A surface rich in tyrosine poses a mixed chemical problem: each ring offers a nonpolar face to cover, yet carries a hydroxyl that needs water or another polar partner. The site considered here, on a YdhG-like domain-containing protein, combined such rings with aliphatic and charged side chains, and the binder asked to complement it was a nanobody.

The target sequence was: MPAQKKLSTVDEYIQSFPKEVQNALGKIRRTLHKAVPGAVETISYGIPCLKVDSRYLVYFAGWKNHISLYPIPSGTPAYRKKIADYVAGKGTLKFPLTESIPLDIVEDTVKLLLKDKKGALY

The starting nanobody was: QVQLQESGGGLVQPGGSLRLSCAASGTSSSFLPMGWYRQAPGKERELVASIFLSRITKYAESVEGRFTISRDNVKNTLYLQMNSLKPEDTAMYYCRDDFDDSWGQGTQVTVSS

Computed backbone of the complex, before any changes:
Amino acid sequence: MPAQKKLSTVDEYIQSFPKEVQNALGKIRRTLHKAVPGAVETISYGIPCLKVDSRYLVYFAGWKNHISLYPIPSGTPAYRKKIADYVAGKGTLKFPLTESIPLDIVEDTVKLLLKDKKGALY
Amino acid sequence: QVQLQESGGGLVQPGGSLRLSCAASGTSSSFLPMGWYRQAPGKERELVASIFLSRITKYAESVEGRFTISRDNVKNTLYLQMNSLKPEDTAMYYCRDDFDDSWGQGTQVTVSS
Repeated sequence: MPAQKKLSTVDEYIQSFPKEVQNALGKIRRTLHKAVPGAVETISYGIPCLKVDSRYLVYFAGWKNHISLYPIPSGTPAYRKKIADYVAGKGTLKFPLTESIPLDIVEDTVKLLLKDKKGALY
Repeated sequence: QVQLQESGGGLVQPGGSLRLSCAASGTSSSFLPMGWYRQAPGKERELVASIFLSRITKYAESVEGRFTISRDNVKNTLYLQMNSLKPEDTAMYYCRDDFDDSWGQGTQVTVSS
């Protein structure tokens, strides 16, 4: 990070958690990068964030018993129904570690966020 | 796209207090980073305070300890409590959604005896 005054990296952030949380964060991280080729990682407000074209796209964070993803995009009624059990407040998806992480929802979410950010990427 | 409307500015004596409000409408992305910026005459716009997740805050050094940013995610409203105001705080104050790069039109704060 020679040109930026960052205090930590996404690798360092993930490594600060217990192994179960690390594994879940890793699955989220890989799914997001696969869905958004060319996304750049950074730490913003102390949590991992992906950017596309210098604009913030999605945040994800680890907790003791869950992973959170921010924000919730606009979506079809079908998408809204699919995520309903994971909504926490107005802008958070919360994935309990007691269950498998629904990686299809993670993928759908970030693709919709791309659409919201500036319309479709060309 | 979020729309932002500031209110609560005005004329106040040194040492006084003001509370600025920013009503956000449109999308639910207001849960993301939001902030207050100010622009004094002849100066560039500068960050005053920002907030993420209603808890993670940053403040300009010149206002730390005097200003408090907060947000109400139910009302979609961002607040700036400004205490111990000084003439140097005189500026147009803008609300910004840092995620969408959206700005309000501003509210004037004037601190003068």

Residues were numbered sequentially along each chain, without an antibody numbering scheme. Every structure and outcome below reflects how a predictive model saw the interface, and none was measured at the bench. Each design was made from the current lead, initially the starting nanobody, which could not be placed reliably on the target.

## Design 1: F99K

The CDR3 substitution F99K was predicted to be damaging, and the starting sequence remained the current lead. An aromatic ring gave way to a flexible, positively charged chain. Since neither version had a dependable binding mode, no particular contact could explain the difference.

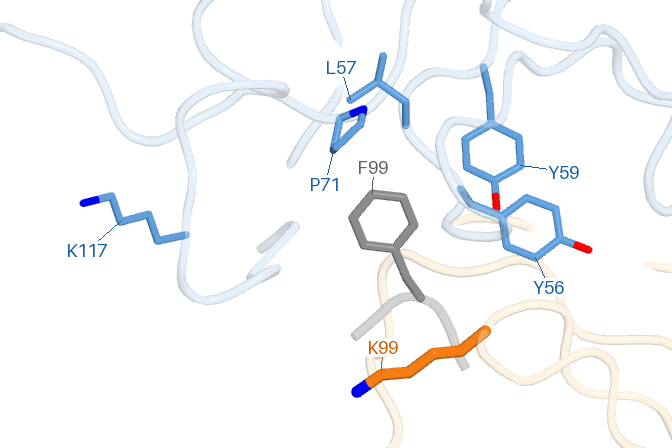
F99K, with the old side chain in gray, the new one in orange, and target residues Y56, L57, Y59, P71 and K117 in blue. In every panel, a dashed line is a polar contact in that particular model; the text counts only contacts that most of the models share.

## Design 2: P33I

With P33I in CDR1, predicted affinity increased, and this design became the current lead. The nanobody now took up a defined position, with I33 resting against target Y45 and Y59. Isoleucine probably supplied a branched hydrocarbon surface suited to those rings, although releasing the backbone from proline's constraint may also have helped.

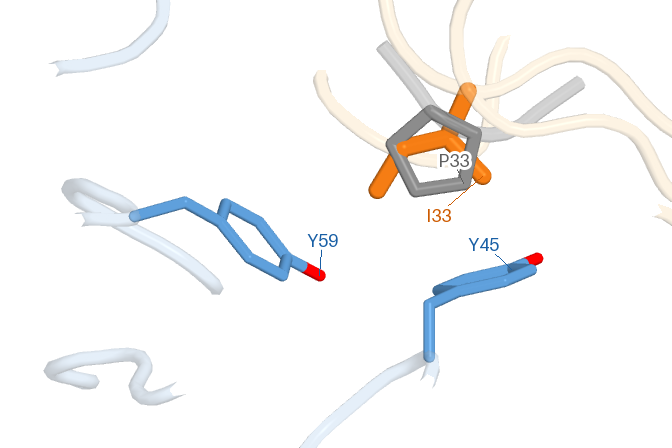
P33I beside target Y45 and Y59.

## Design 3: I33V and S50R

Pairing I33V with S50R in CDR2 decreased predicted affinity sharply, and neither was kept. In the current lead, binder S50 lay against target Y45 and hydrogen-bonded to it, while I33 covered target Y45 and Y59. The variant had no reliable placement. Valine may have reached too little of the rings, or arginine may have crowded them; the effects could not be separated.

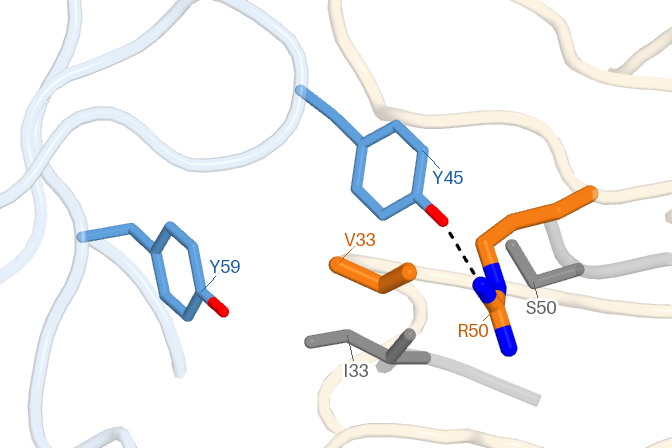
I33V and S50R with target Y45 and Y59.

## Design 4: L32F and F52Y

L32F in CDR1 and F52Y in CDR2 were together predicted to be strongly damaging, leaving the current lead unchanged. Binder L32 had contacted target Y59, Y70 and P71, and binder F52 had sat among target Y45, I47, Y59 and Y70. Afterwards the binding mode was unresolved. Both substitutions added bulk, which suggested limited room among these rings.

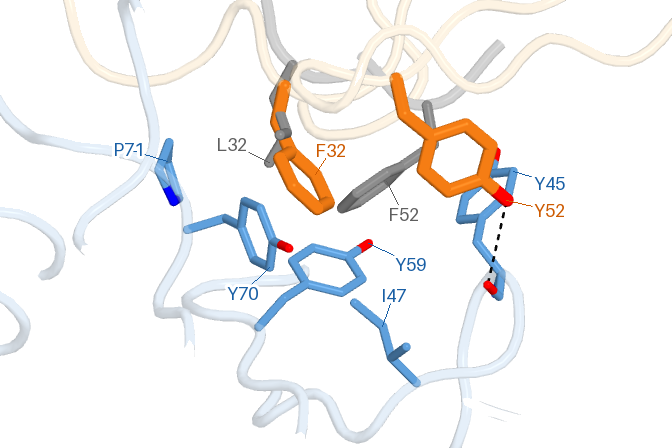
F52Y and L32F with target Y45, I47, Y59, Y70 and P71.

## Design 5: F99Y and D100W

The CDR3 pair F99Y and D100W was predicted to be advantageous and was carried forward. Like the phenylalanine before it, Y99 lay against target Y56, L57, P71 and K117 and bonded to K117 through its own backbone. It gave up contact with target Y59 but added a hydrogen bond to the backbone of target L57.

Binder D100 had only grazed target R55 and K117, whereas W100 spread over target D116, K117 and A120. A well-placed hydroxyl, a broad indole surface, or both could have produced the gain.

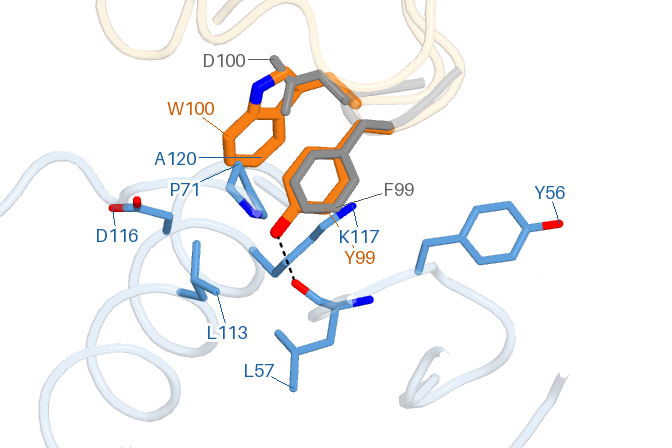
F99Y and D100W with target Y56, L57, P71, D116, K117 and A120.

## Design 6: R55G

Predicted affinity increased with R55G in the binder's CDR2, and the substitution joined the current lead. The arginine had leaned on target W63, while glycine made no lasting contact. Elsewhere, binder L53 came to rest on target G91, and a hydrogen bond from the backbone of binder N73 to target K90 disappeared. This exchange did not clearly explain the gain, though glycine may have let the loop settle more comfortably.

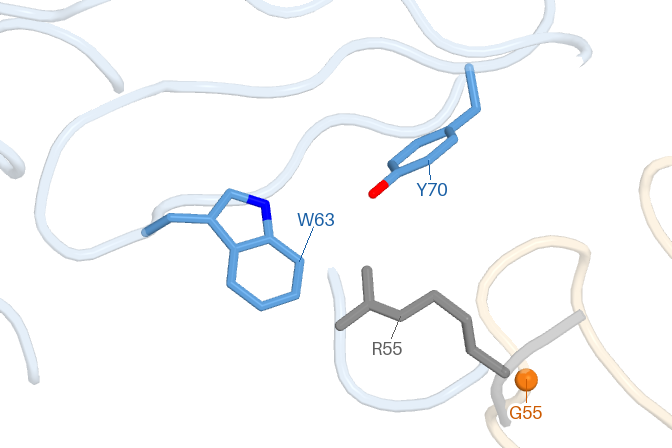
The binder's R55G with target W63 and Y70.

## Design 7: I33V, S50T, L53W and Y99F

Combining I33V, S50T, L53W and Y99F caused a large decrease in predicted affinity, and the set was discarded. No dependable complex emerged. The substitutions had shortened I33 against target Y45, Y56 and Y59, added a branch to the serine bonded to target Y45, enlarged the residue over target G91, and removed the hydroxyl directed at target L57. Several looked conservative, but none could be judged individually.

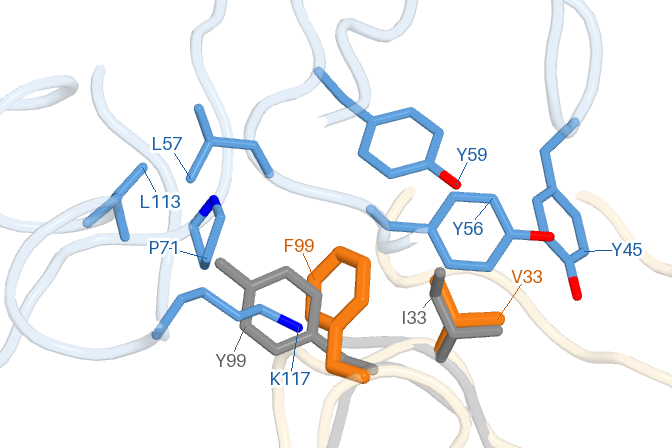
Y99F and I33V laid onto the earlier design's pose, with target Y45, Y56, L57, Y59 and K117.

## Design 8: F52A and I56T

The CDR2 substitutions F52A and I56T were predicted to be severely damaging and were not adopted. A52 still touched target Y45 but no longer reached target I47, Y59 or Y70. Binder T56 met target Y45 just as isoleucine had. The missing phenyl ring was therefore the likelier cause, since a methyl group could fill little of the space it left.

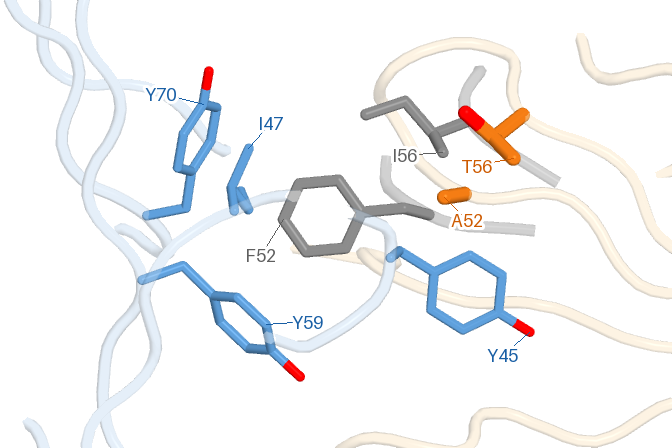
F52A and I56T with target Y45, I47, Y59 and Y70.

## Design 9: I33P

Restoring the original proline through I33P decreased predicted affinity greatly, so isoleucine stayed. P33 retained contact with target Y45 but lost target Y56 and Y59. This single substitution showed that the gains in CDR2 and CDR3 had not made I33 dispensable, plausibly because its side chain spanned tyrosines that the compact proline ring could not.

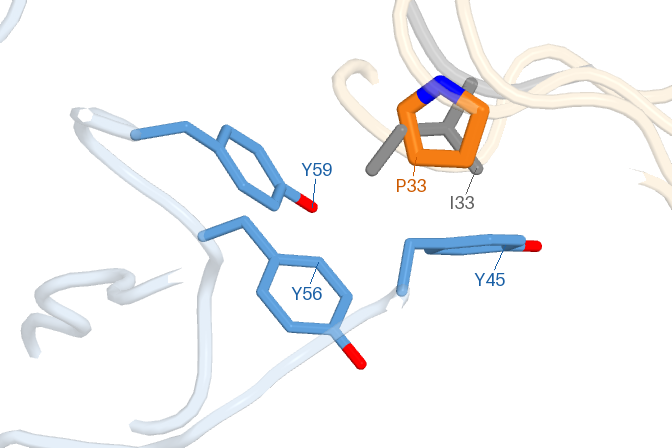
I33P beside target Y45, Y56 and Y59.

## Design 10: Y99Q

On its own, Y99Q was predicted to be highly damaging, and the current lead kept its tyrosine. That residue had fitted against target Y56, L57, P71 and K117; with glutamine, the nanobody's position became uncertain. Glutamine can form hydrogen bonds but lacks a broad nonpolar face. Together with F99K, the result implied that this position depended on aromatic packing.

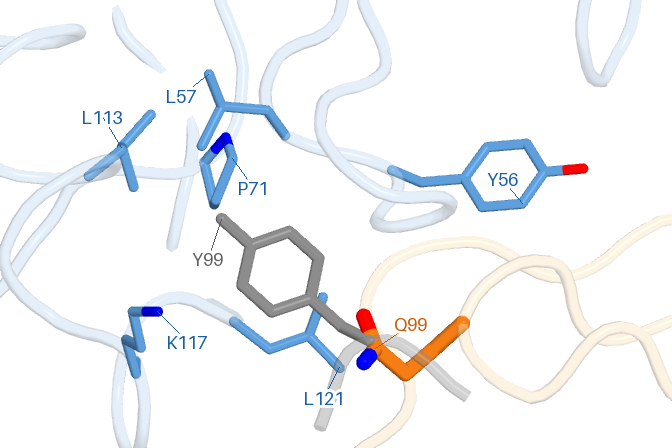
Y99Q with target Y56, L57, P71, L113 and K117.

## Design 11: F52G, S54N, I56T and D98E

Predicted affinity decreased steeply when F52G, S54N and I56T in CDR2 were joined by D98E in CDR3, and the design was set aside. G52 merely brushed target Y45. Binder L53 left target G91, and binder N76 lost its hydrogen bond to target K90.

N54 gained contact with target W63, T56 stayed on target Y45, and E98 remained peripheral. These contacts apparently could not replace those of the phenyl ring.

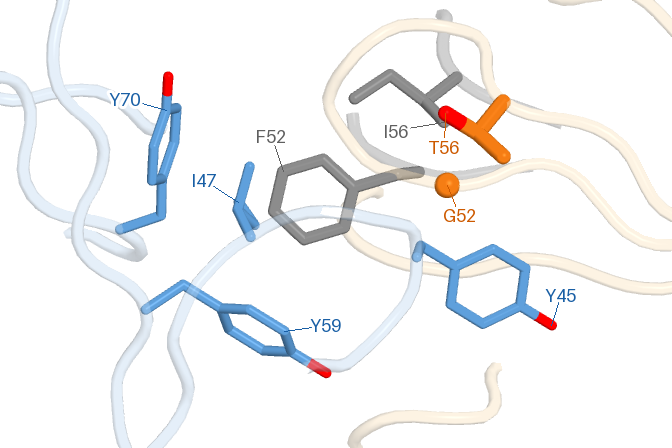
F52G and I56T with target Y45, I47, Y59 and Y70.

## Design 12: S28T, S29D, I56T and D101E

The combination of S28T, S29D, I56T and D101E was predicted to be advantageous and became the current lead. In CDR1, S29 had lacked a stable partner, but D29 formed a salt bridge with target K90. In CDR3, D101 had scarcely reached target R55, whereas the longer E101 lay against it and paired with its charge. Target K90 also exchanged its hydrogen bond with binder N76 for one with the backbone of binder V74.

T28 made no persistent contact, and T56 preserved the packing on target Y45. Charge complementarity was thus the most plausible explanation, although no substitution was tested alone.

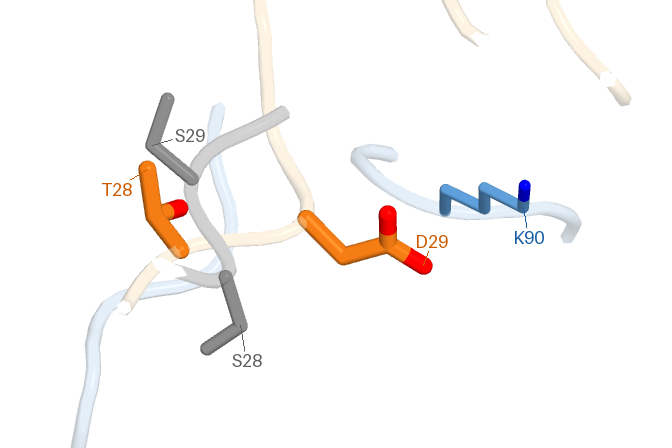
S29D and S28T with target K90.

## Design 13: L32I, F52Y, K58S and Y99F

A design carrying L32I, F52Y, K58S and Y99F was predicted to be very damaging and went no further. It could not be positioned with confidence. Binder L32 and F52 had shared target Y59 and Y70, binder K58 had rested on target Y45, and binder Y99 had bonded to the backbone of target L57. Any of these disturbances could have mattered, though F52Y was also present in design 4.

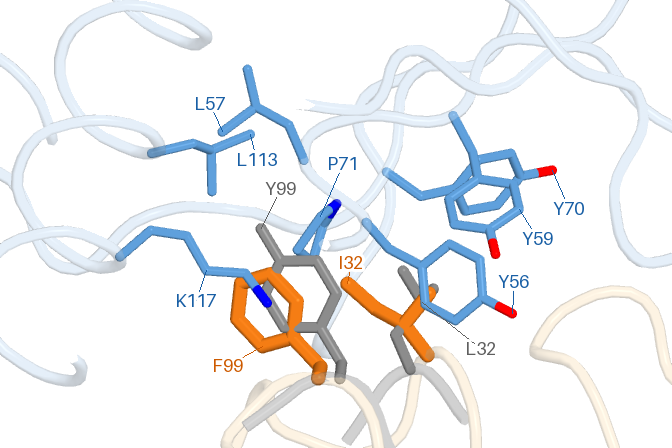
Y99F and L32I laid onto the earlier design's pose, with target Y56, L57, Y59, Y70 and P71.

## Design 14: F52Y

F52Y alone decreased predicted affinity sharply, and phenylalanine was retained. One added hydroxyl was enough to leave the complex without a defined arrangement. Among target Y45, I47, Y59 and Y70, that group probably found either too little room or no partner to compensate for lost water. F52Y might therefore have sufficed to explain designs 4 and 13, leaving the effects of their other substitutions open.

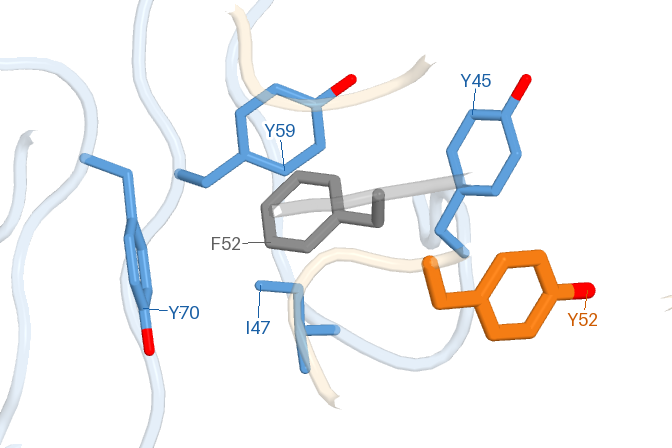
F52Y with target Y45, I47, Y59 and Y70.

## Design 15: S30R, S50F, F52Q and D98S

Taken together, S30R, S50F, F52Q and D98S were predicted to be strongly damaging, and the current lead stood. Binder S30 had hydrogen-bonded to the backbone of target I72 and K90, and binder S50 to target Y45, while D98 had made only glancing contact. The variant had no credible binding mode. It replaced small hydrogen-bonding residues with bulky ones and the F52 ring with an amide, so several causes were possible.

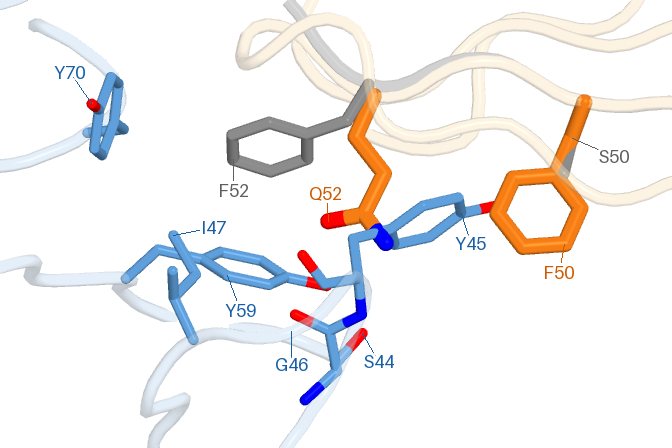
F52Q and S50F laid onto the earlier design's pose, with target Y45, I47, Y59 and Y70.

## Design 16: D29Y, F52N, D98H and Y99W

With D29Y, F52N, D98H and Y99W, predicted affinity decreased greatly, and none was carried forward. The nanobody shifted and found new contacts. Y29 hydrogen-bonded to the backbone of target I72 and S74, H98 bonded to target S44 and Y59, and W99 added target Y59 and L113 to the tyrosine's former partners.

However, the salt bridge to target K90 vanished, N52 touched only target Y45, binder L32 left target Y59, and binder S50 lost its hydrogen bond. The fresh contacts seemed a poor exchange for the earlier fit.

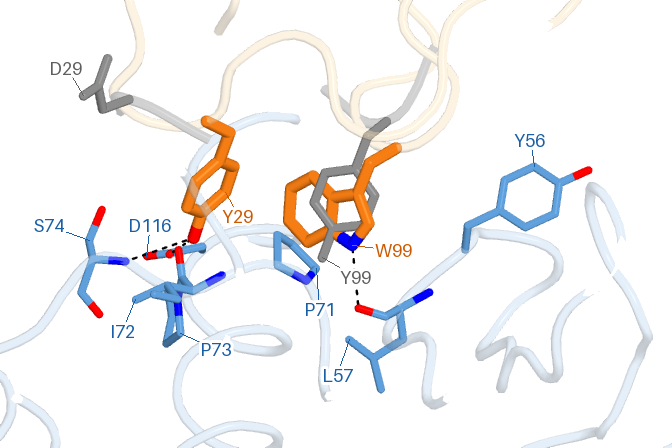
Y99W and D29Y with target Y56, L57, P71, I72, P73 and S74.

## Design 17: D29G, S30L, W100Q and E101Y

The set D29G, S30L, W100Q and E101Y was predicted to be damaging and was not retained. G29 lost the salt bridge to target K90, and Y101 lay against target R55 without pairing with its charge. L30 traded hydrogen bonds to the target backbone for contact with target P71, while Q100 no longer engaged target D116. Target K90 also switched back from binder V74 to N76. The decrease was smaller than in designs that altered F52, perhaps because the central packing residues were untouched.

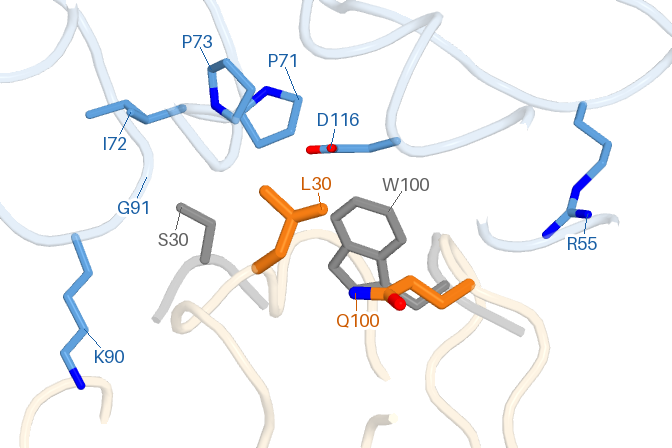
S30L and W100Q with target R55, P71, I72, K90 and D116.

## What the predictions favored

Design 12 was the best overall, with a confidently modelled interface and a predicted affinity far above that of the start. It carried S28T, S29D, P33I, R55G, I56T, F99Y, D100W and D101E.

Its sequence was: QVQLQESGGGLVQPGGSLRLSCAASGTTDSFLIMGWYRQAPGKERELVASIFLSGTTKYAESVEGRFTISRDNVKNTLYLQMNSLKPEDTAMYYCRDDYWESWGQGTQVTVSS

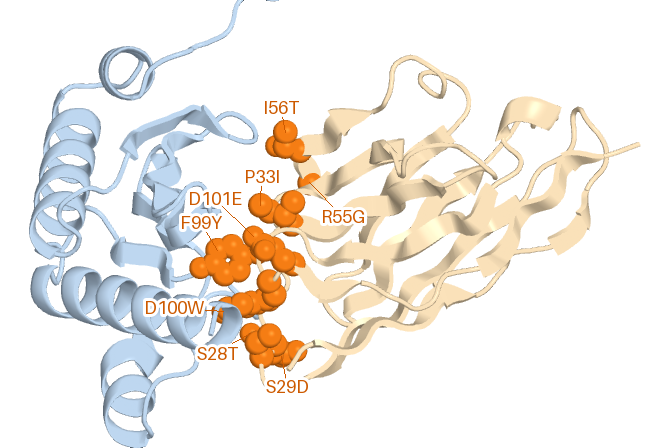
The whole final complex, with the target in pale blue, the binder in pale orange, and side chains that differ from the start as orange spheres.

The predictions favored an interface carried by binder positions 33, 52 and 99. Isoleucine at 33 spanned target Y45, Y56 and Y59, and phenylalanine at 52 fitted among target Y45, I47, Y59 and Y70. Position 99 favored an aromatic ring, with tyrosine also bonding to the backbone of target L57. Single substitutions supported each of these positions, as well as glycine over arginine at binder position 55.

Support for the surrounding residues came only from combined substitutions. The favored arrangement in the binder had leucine at 32, small hydrogen-bonding serines at 30 and 50, tryptophan at 100 against target D116, and acidic residues at 29 and 101 facing target K90 and R55.

The predictions disfavored proline at 33, lysine or glutamine at 99, and every design that replaced F52, even with tyrosine. They pointed toward preserving a close nonpolar fit against the target's tyrosines, and placing hydroxyls and charges where the target offered them a partner.